Substitutions in a nanobody modelled against a DUF1840 domain-containing protein

Target, a DUF1840 domain-containing protein from Pseudomonadota: MIITFKSRATADTIMFGDVAKDLLSLMGKAFEPRGIITLEQLPDAIARLREAAERSRAAQRGQPEPDDVDPARAPVPVSLAQRAVPLIEQLERSLRASQPVIWES

Starting nanobody (numbered sequentially, not by an antibody scheme): EVQLQASGGGFVQPGGSLRLSCAASGAPLSLYDSGWFRQAPGKEREFVSAIDGGGGVVHYYADSVKGRFTISRDNSKNTVYLQMNSLRAEDTATYYCAWVPIYGGVPSYAYWGQGTQVTVSS

Predicted starting complex, target first:
């Protein structure tokens, strides 16, 4: 399926359903064909996606990871980190405008 | 303008193989995730497979096609492929390729190719 993330503050962000599932999982959300990231949830969702994307960029640059890295914080594929960028921008703009972000198929 | 052309469909016996191609013009493949959908008469369009535009490392498959279909791409030819092996009658459908943008901004919509018919019959 194709999933569309919508906000009154931004243009839509679209992606294939499996990509959306992976990004939602990073934000602590279960995948459903329709859902919401509330205004109260936006700061944590943004932080989680930014951390995942930064770990992937650091790995791409060849920077060493600490030996005691939490397995739950393992780097995501670089391609998934790239998909996170437009979603992060949408979430950040939505937070600044006090708007939730919904998704639907 | 972005245009997608799907090809490679045809008639094949059960157990046979086909390779679909989705050739694109108007933008580089690397800016888009690419995927395949199919629609049988009287059914909803369903997801088949997708491949990432960046490195082509991440692949997705519908459960019904895992182990039988392989998605790949060739950036130099601006083309995505779907290798379909061990074909079954239930794989009979019109197959569509689609591109969705990786990067934010424009456009906020998917591009769709015209379909190519796959018919699996004895």
């Amino acid at each position: 399926m194709i999933i569309t993330f919508k906000s009154r503050a931004t243009a839509d962000t679209i992606m294939f359903g499996d990509v959306a599932k992976d990004l939602l999982s990073l934000m602590g959300k279960a995948f459903e064909p329709r859902g919401i990231i509330t205004l109260e949830q936006l700061p944590d969702a943004i932080a989680r996606l930014r951390e995942a994307a930064e770990r992937s960029r650091a790995a791409q640059r060849g920077q060493p990871e600490p030996d005691d890295v939490d397995p739950a914080r393992a780097p995501v594929p670089v391609s998934l980190a790239q998909r996170a960028v437009p979603l992060i921008e949408q979430l950040e703009r939505s937070l600044r405008a006090s708007q939730p972000v919904i998704w639907e198929s | 303008e972005v245009q997608l052309q799907a090809s490679g469909g045809g008639f094949v016996q059960p157990g046979g193989s086909l390779r679909l191609s989705c050739a694109a013009s108007g933008a580089p493949l690397s800016l888009y995730d690419s995927g395949w959908f199919r629609q049988a008469p009287g059914k909803e369009r369903e997801f088949v497979s997708a491949i990432d535009g960046g490195g082509g490392v991440v692949h997705y498959y519908a459960d019904s096609v895992k182990g039988r279909f392989t998605i790949s791409r060739d950036n130099s030819k601006n083309t995505v492929y779907l290798q379909m092996n061990s074909l079954r009658a239930e794989d009979t459908a019109t197959y569509y390729c689609a591109w969705v943008p990786i990067y934010g901004g424009v456009p906020s919509y998917a591009y769709w190719g015209q379909g190519t018919q796959v018919t699996v019959s004895s």

All structures and binding effects described here were predicted by computation, and none was measured experimentally.

The first mutant, V100D with S108T, ranked far lower than the starting design. In the binder's CDR3, Val100 had packed against target Ile2, Ile14, Met15 and Phe16, while Ser108 only grazed Ala11, Asp12 and Ile14. The mutant could not be placed reliably. Burying a charge in that hydrophobic patch was a plausible cause, although the substitutions were not separated.

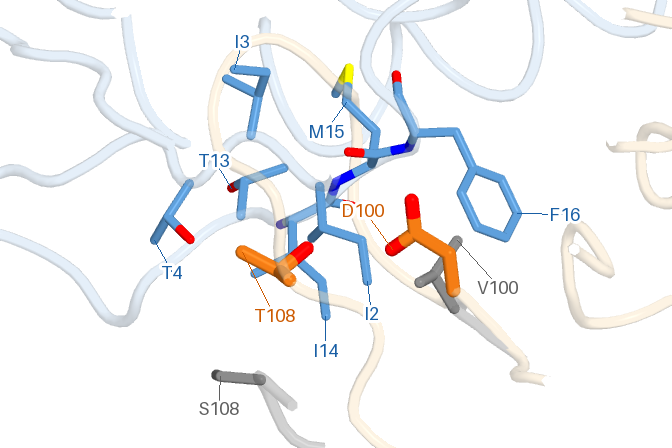
V100D and S108T overlaid on the earlier pose near target Ile2, Ile14, Met15 and Phe16, with old side chains gray, new ones orange and target residues blue. Only one of the repeated predictions is pictured each time, with dashes for its possible hydrogen bonds; the text counts only contacts that most of the models share.

V100L alone also underperformed the starting design by a wide margin in silico, yielding no dependable binding pose. Leucine preserved the hydrophobic character suited to the target patch around Ile14 and Phe16, so the earlier contacts did not explain the result.

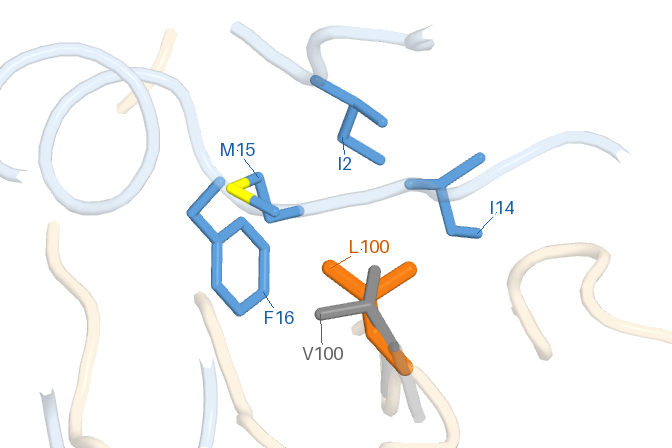
V100L overlaid on the earlier pose beside target Ile2, Ile14, Met15 and Phe16.

Combining D33E and S34T in CDR1 gave a much lower ranking. Binder Asp33 had rested against target Phe16 and Arg83 and formed a salt bridge with the arginine, whereas Ser34 had scarcely reached Phe16. No convincing complex emerged. Glutamate kept the negative charge, suggesting that either its extra length or the branched threonine beside it fitted poorly.

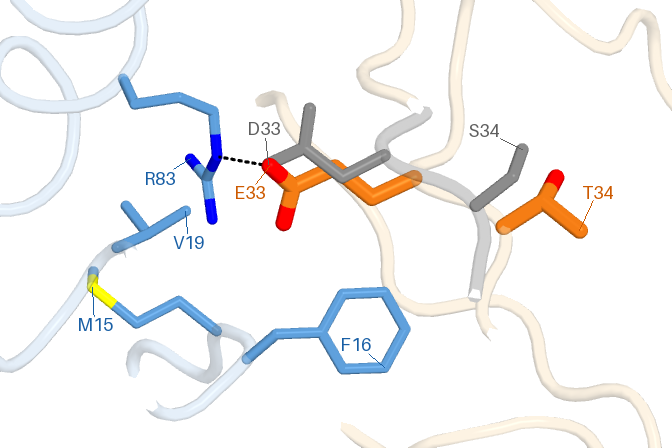
D33E and S34T with target Met15, Phe16, Val19 and Arg83.

The CDR3 mutant Y103N with A110W ranked far below the starting design and had no well-defined pose. Binder Tyr103 had brushed target Gln82, and Ala110 had brushed Ile2 and Ile14. Tryptophan may have crowded the latter site, but loss of the tyrosine ring could also have contributed.

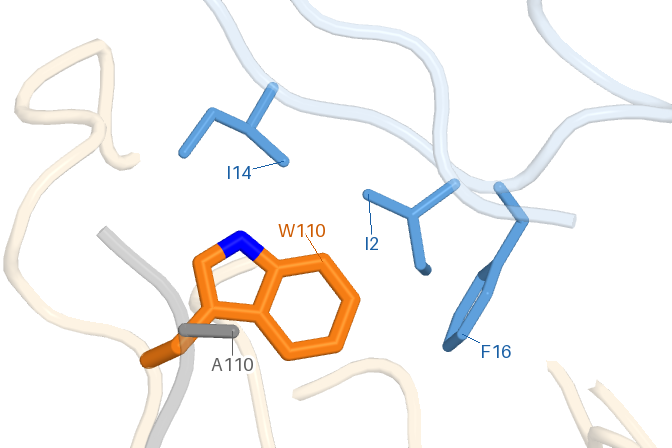
A110W with target Ile2, Ile14 and Phe16.

D52V with G104Q outperformed the starting design in silico and became the running best. In CDR2, Asp52 had lain against target Ser79, whereas valine packed on Val19 and Arg83. In CDR3, Gly104 had only grazed target Pro86, whereas glutamine packed on Ala11 and hydrogen-bonded to its backbone. Binder Tyr60 also gained packing on target Asp22, while Phe37 lost its packing on target Ile2. Both a nonpolar neighbour for Val19 and an amide long enough to reach the target loop could have helped, and neither was tested alone.

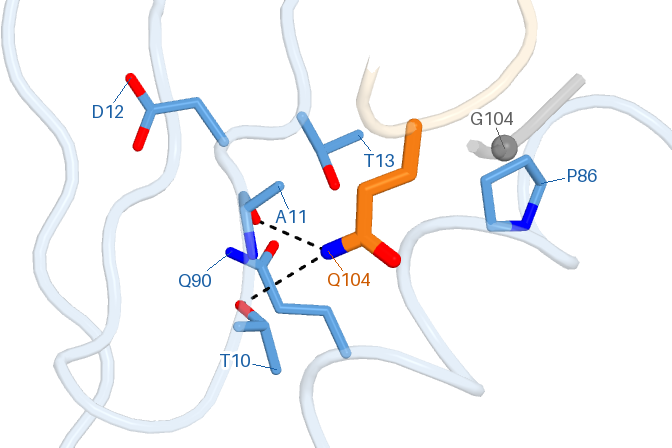
G104Q with target Thr10, Ala11, Asp12, Thr13, Pro86 and Gln90.

On this new background, D33M ranked far lower, and its position on the target was unresolved. Methionine could in principle pack against target Phe16, but it could not reproduce the salt bridge from Asp33 to target Arg83. This single substitution pointed to the importance of the short, acidic side chain.

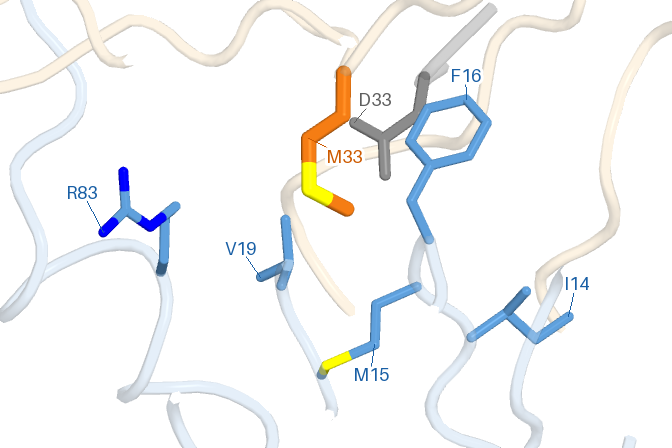
D33M with target Ile14, Met15, Phe16, Val19 and Arg83.

A50W with P101W greatly underperformed the running best in silico. Binder Ala50 in CDR2 had packed on target Phe16, and Pro101 in CDR3 on target Ile14. With tryptophan at both sites, no credible pose was found, perhaps because one or both large rings lacked room where compact residues had already met the target.

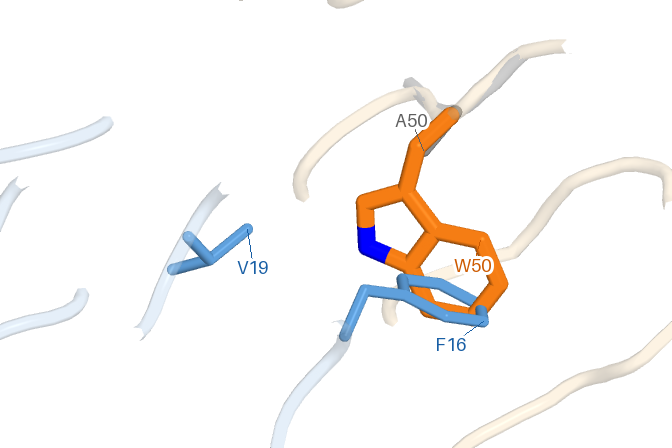
A50W overlaid on the earlier pose beside target Phe16 and Val19.

The mutant carrying P101R and S108P ranked lower than the running best. Arginine made only glancing contact with target Ile14, where proline had packed, and Pro108 lost the serine's contact with target Asp12. Binder Tyr109 gained packing on Ile14, apparently without compensating. Moving a proline within CDR3 may also have altered the loop's shape.

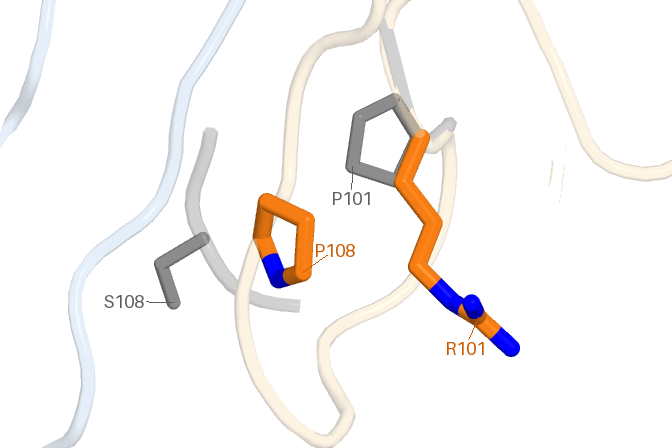
P101R and S108P, with the earlier binder overlaid on the new pose and no target residue near enough to draw.

A large drop in rank followed P101Q with I102S. Gln101 made no persistent target contact. Binder Ile102 had packed on target Arg83 and hydrogen-bonded to it through its own backbone, but serine merely skimmed Thr13, Ile14, Arg83 and Pro86. Binder Ser108 gained packing on target Ile14, while Gln104 lost packing on target Ala11. Two polar replacements seemed to strip the loop of useful nonpolar surface.

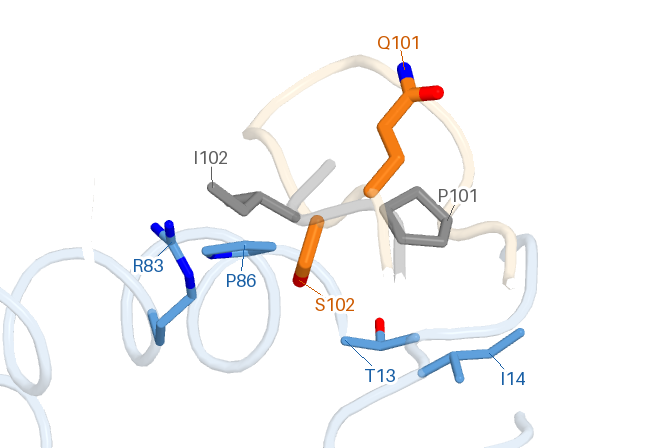
P101Q and I102S with target Thr13, Ile14, Arg83 and Pro86.

G56H with S108I underperformed the running best in silico. In CDR2, Gly56 had made no lasting contact, and histidine only just reached target Gln60 and Ser79. Ile108 packed on target Ile14 in place of the serine's contact with Asp12, and binder Gln104 again lost its packing on target Ala11. The added hydrophobic contact may have come at the expense of the fit along that target loop.

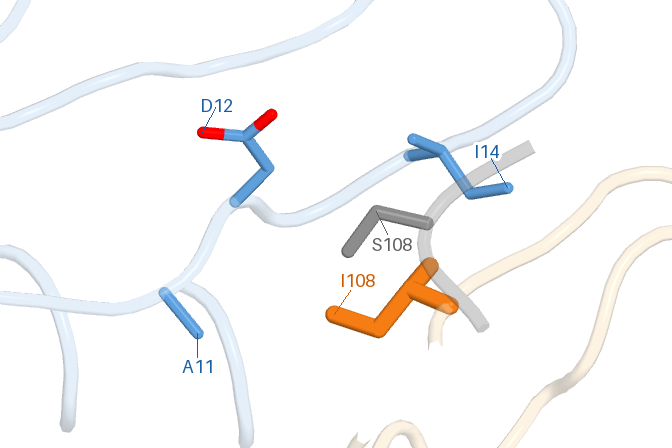
S108I with target Ala11, Asp12 and Ile14.

S34R with I102V also ranked lower. Binder Arg34, like the serine, scarcely met target Phe16. Val102 still packed on target Arg83 but lacked the backbone hydrogen bond made by isoleucine. Binder Phe37 regained target Ile2, while Tyr60 lost packing on target Asp22. A looser hold on Arg83 was one possible reason, though the new charge at position 34 could not be excluded.

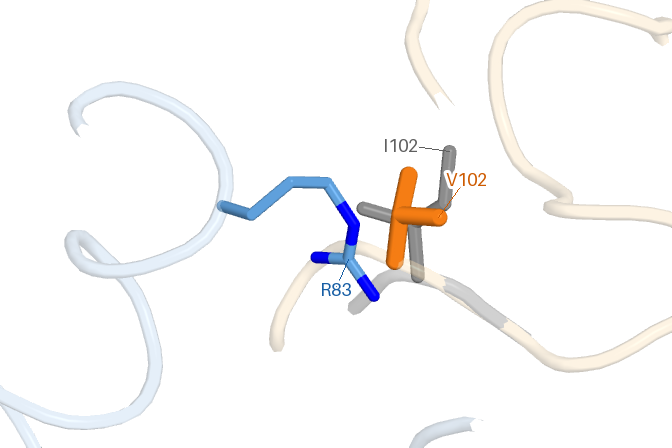
I102V with target Arg83.

V100L, now made in the presence of Val52 and Gln104, ranked higher and was carried forward as the running best. Leucine contacted the same target residues as valine: Ile2, Ile14, Met15 and Phe16. In the binder framework, Phe37 regained packing on target Ile2 and Phe47 gained packing on target Phe16. The larger side chain may have filled this hydrophobic region more completely. Because the same substitution had fared badly in the starting design, its benefit appeared to depend on one or both intervening changes.

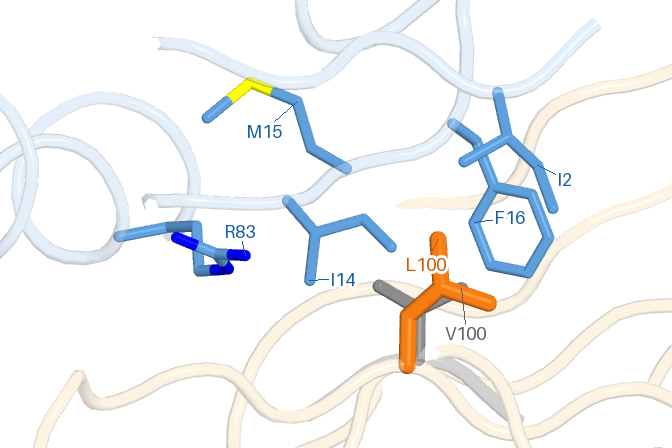
V100L with target Ile2, Ile14, Met15, Phe16 and Arg83.

I102V alone substantially underperformed the new running best in silico. Isoleucine had packed on target Arg83, whereas valine only grazed Pro86. Binder Val52 exchanged its packing on target Arg83 for Phe16, and Val58 and Tyr60 lost packing on target Leu80 and Asp22, respectively. Removing one methyl group thus seemed to unsettle contacts well beyond CDR3.

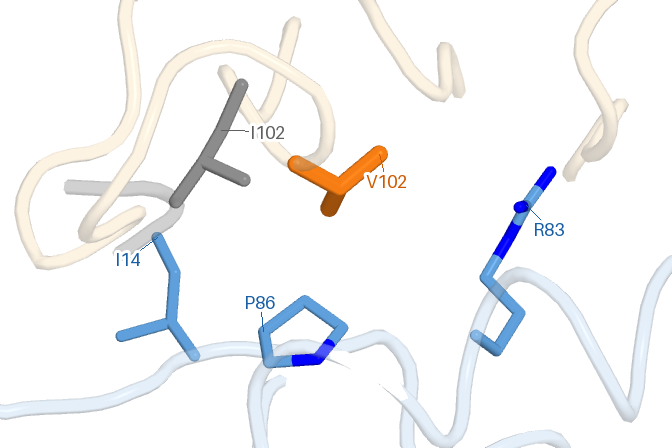
I102V with target Ile14, Arg83 and Pro86.

G54S left the ranking essentially unchanged and was not retained. Neither glycine nor serine at this CDR2 position engaged the target consistently, which probably explained the tolerance, although binder Val58 lost its packing on target Leu80.

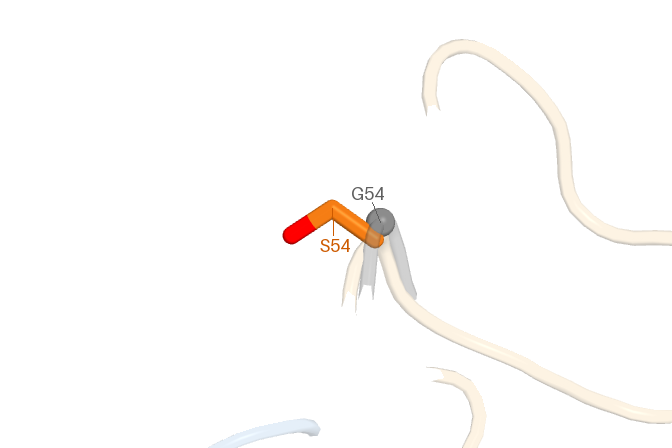
G54S, with no target residue near enough to draw.

The A110P mutant ranked about level with the running best and was likewise not kept. Proline packed on target Ile2 and Ile14, which alanine had only brushed. The small nonpolar ring appeared compatible with these residues, but the closer contact brought no predicted advantage.

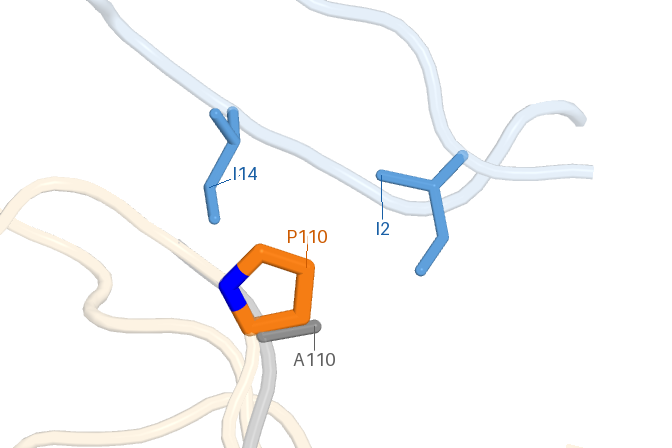
A110P with target Ile2 and Ile14.

A98G, at the base of CDR3, ranked far lower. Both alanine and glycine made only marginal contact with target Phe16. Further along the loop, however, binder Pro101 lost its packing on target Ile14, and Ser108 lost both its packing on target Asp12 and a hydrogen bond to that residue's backbone. Alanine may therefore have supported a loop conformation that the more flexible glycine did not.

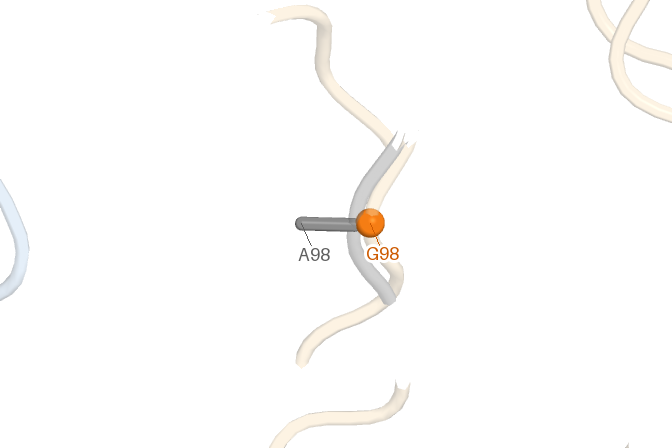
A98G, with no target residue near enough to draw.

With I102L, the binder heavily underperformed the running best in silico and adopted no trustworthy pose. Leucine matched isoleucine in size and hydrophobicity but branched further from the backbone. Together with the valine result, this suggested that packing on target Arg83 depended on both the length and the shape of Ile102.

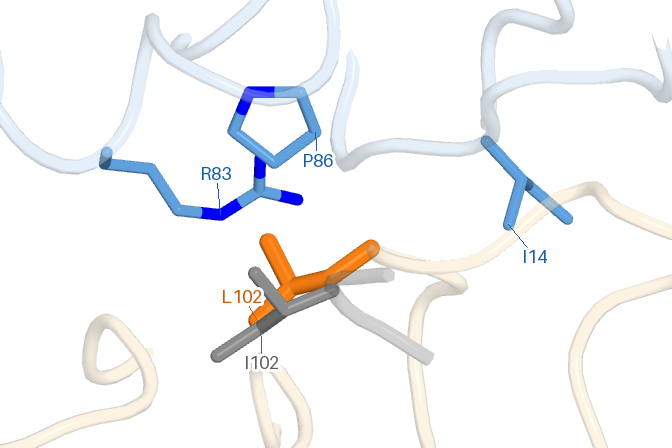
I102L overlaid on the earlier pose beside target Ile14, Arg83 and Pro86.

D33I with V52W ranked much lower, again without a reliable complex. Isoleucine removed the charge that had paired with target Arg83, and tryptophan added bulk where valine had packed on target Val19 and Arg83. The outcome agreed with the earlier replacements of binder Asp33, so it said little about tryptophan by itself.

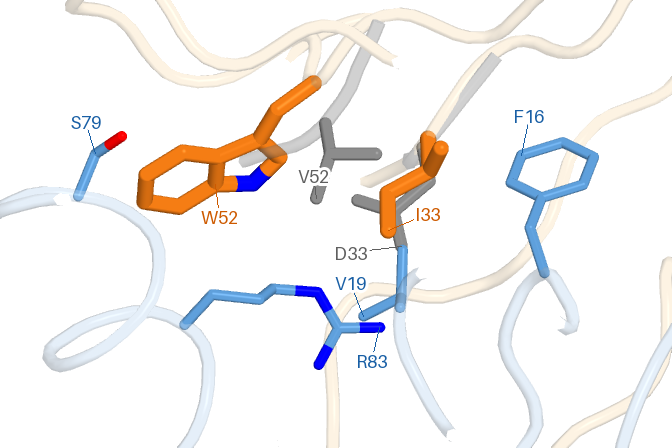
D33I and V52W overlaid on the earlier pose beside target Phe16, Val19, Ser79 and Arg83.

The CDR3 substitution Y109F ranked far below the running best, and the mutant could not be docked with confidence. Binder Tyr109 had made only slight contact with target Ile14, so the interface did not account for this sensitivity to losing a hydroxyl group. A role within the binder was possible.

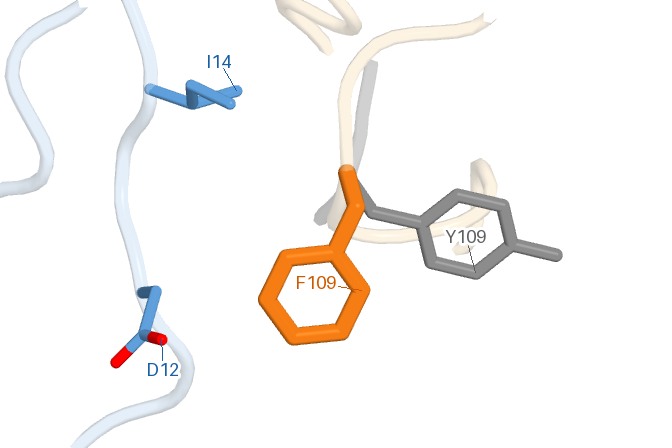
Y109F overlaid on the earlier pose beside target Asp12 and Ile14.

The best design overall carried D52V, V100L and G104Q. It ranked far higher than the starting design, and its interface was predicted with moderate confidence.

Final nanobody: EVQLQASGGGFVQPGGSLRLSCAASGAPLSLYDSGWFRQAPGKEREFVSAIVGGGGVVHYYADSVKGRFTISRDNSKNTVYLQMNSLRAEDTATYYCAWLPIYQGVPSYAYWGQGTQVTVSS

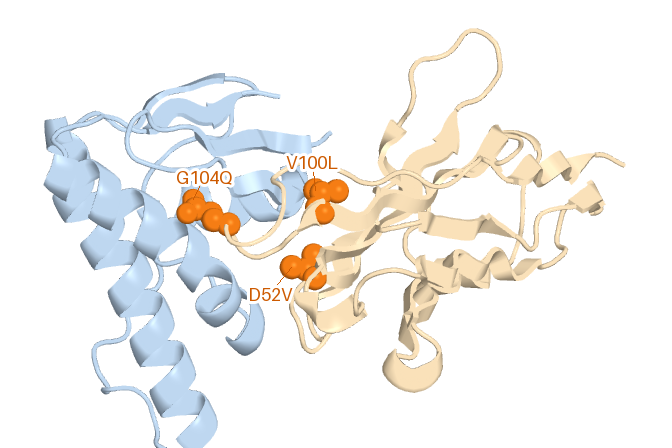
The final complex, with the target pale blue, the binder pale orange and the side chains changed by D52V, V100L and G104Q as orange spheres.

The predictions favored hydrophobic coverage of target Ile2, Ile14, Met15 and Phe16, centred on binder position 100 and surrounded by Phe37, Phe47, Ala50, Pro101 and Trp112. Leucine was preferred at 100 only once Val52 and Gln104 were present. At target Arg83, they favored aspartate at binder position 33 for the salt bridge and isoleucine at 102 for packing, with Val52 also covering target Val19. Polar groups suited the edges: binder Gln104 hydrogen-bonded to target Thr13, Arg93 and the Ala11 backbone, Ser108 to the Asp12 backbone, and Tyr60 to Asp22.

The predictions disfavored replacing binder Asp33, Ala98, Ile102 or Tyr109, even with close chemical relatives. With less certainty, since these changes came in pairs, they also argued against a charge at 100, tryptophan at 50 or 110, and loss of Pro101 or Ser108. Ser54 and Pro110 were tolerated without predicted benefit.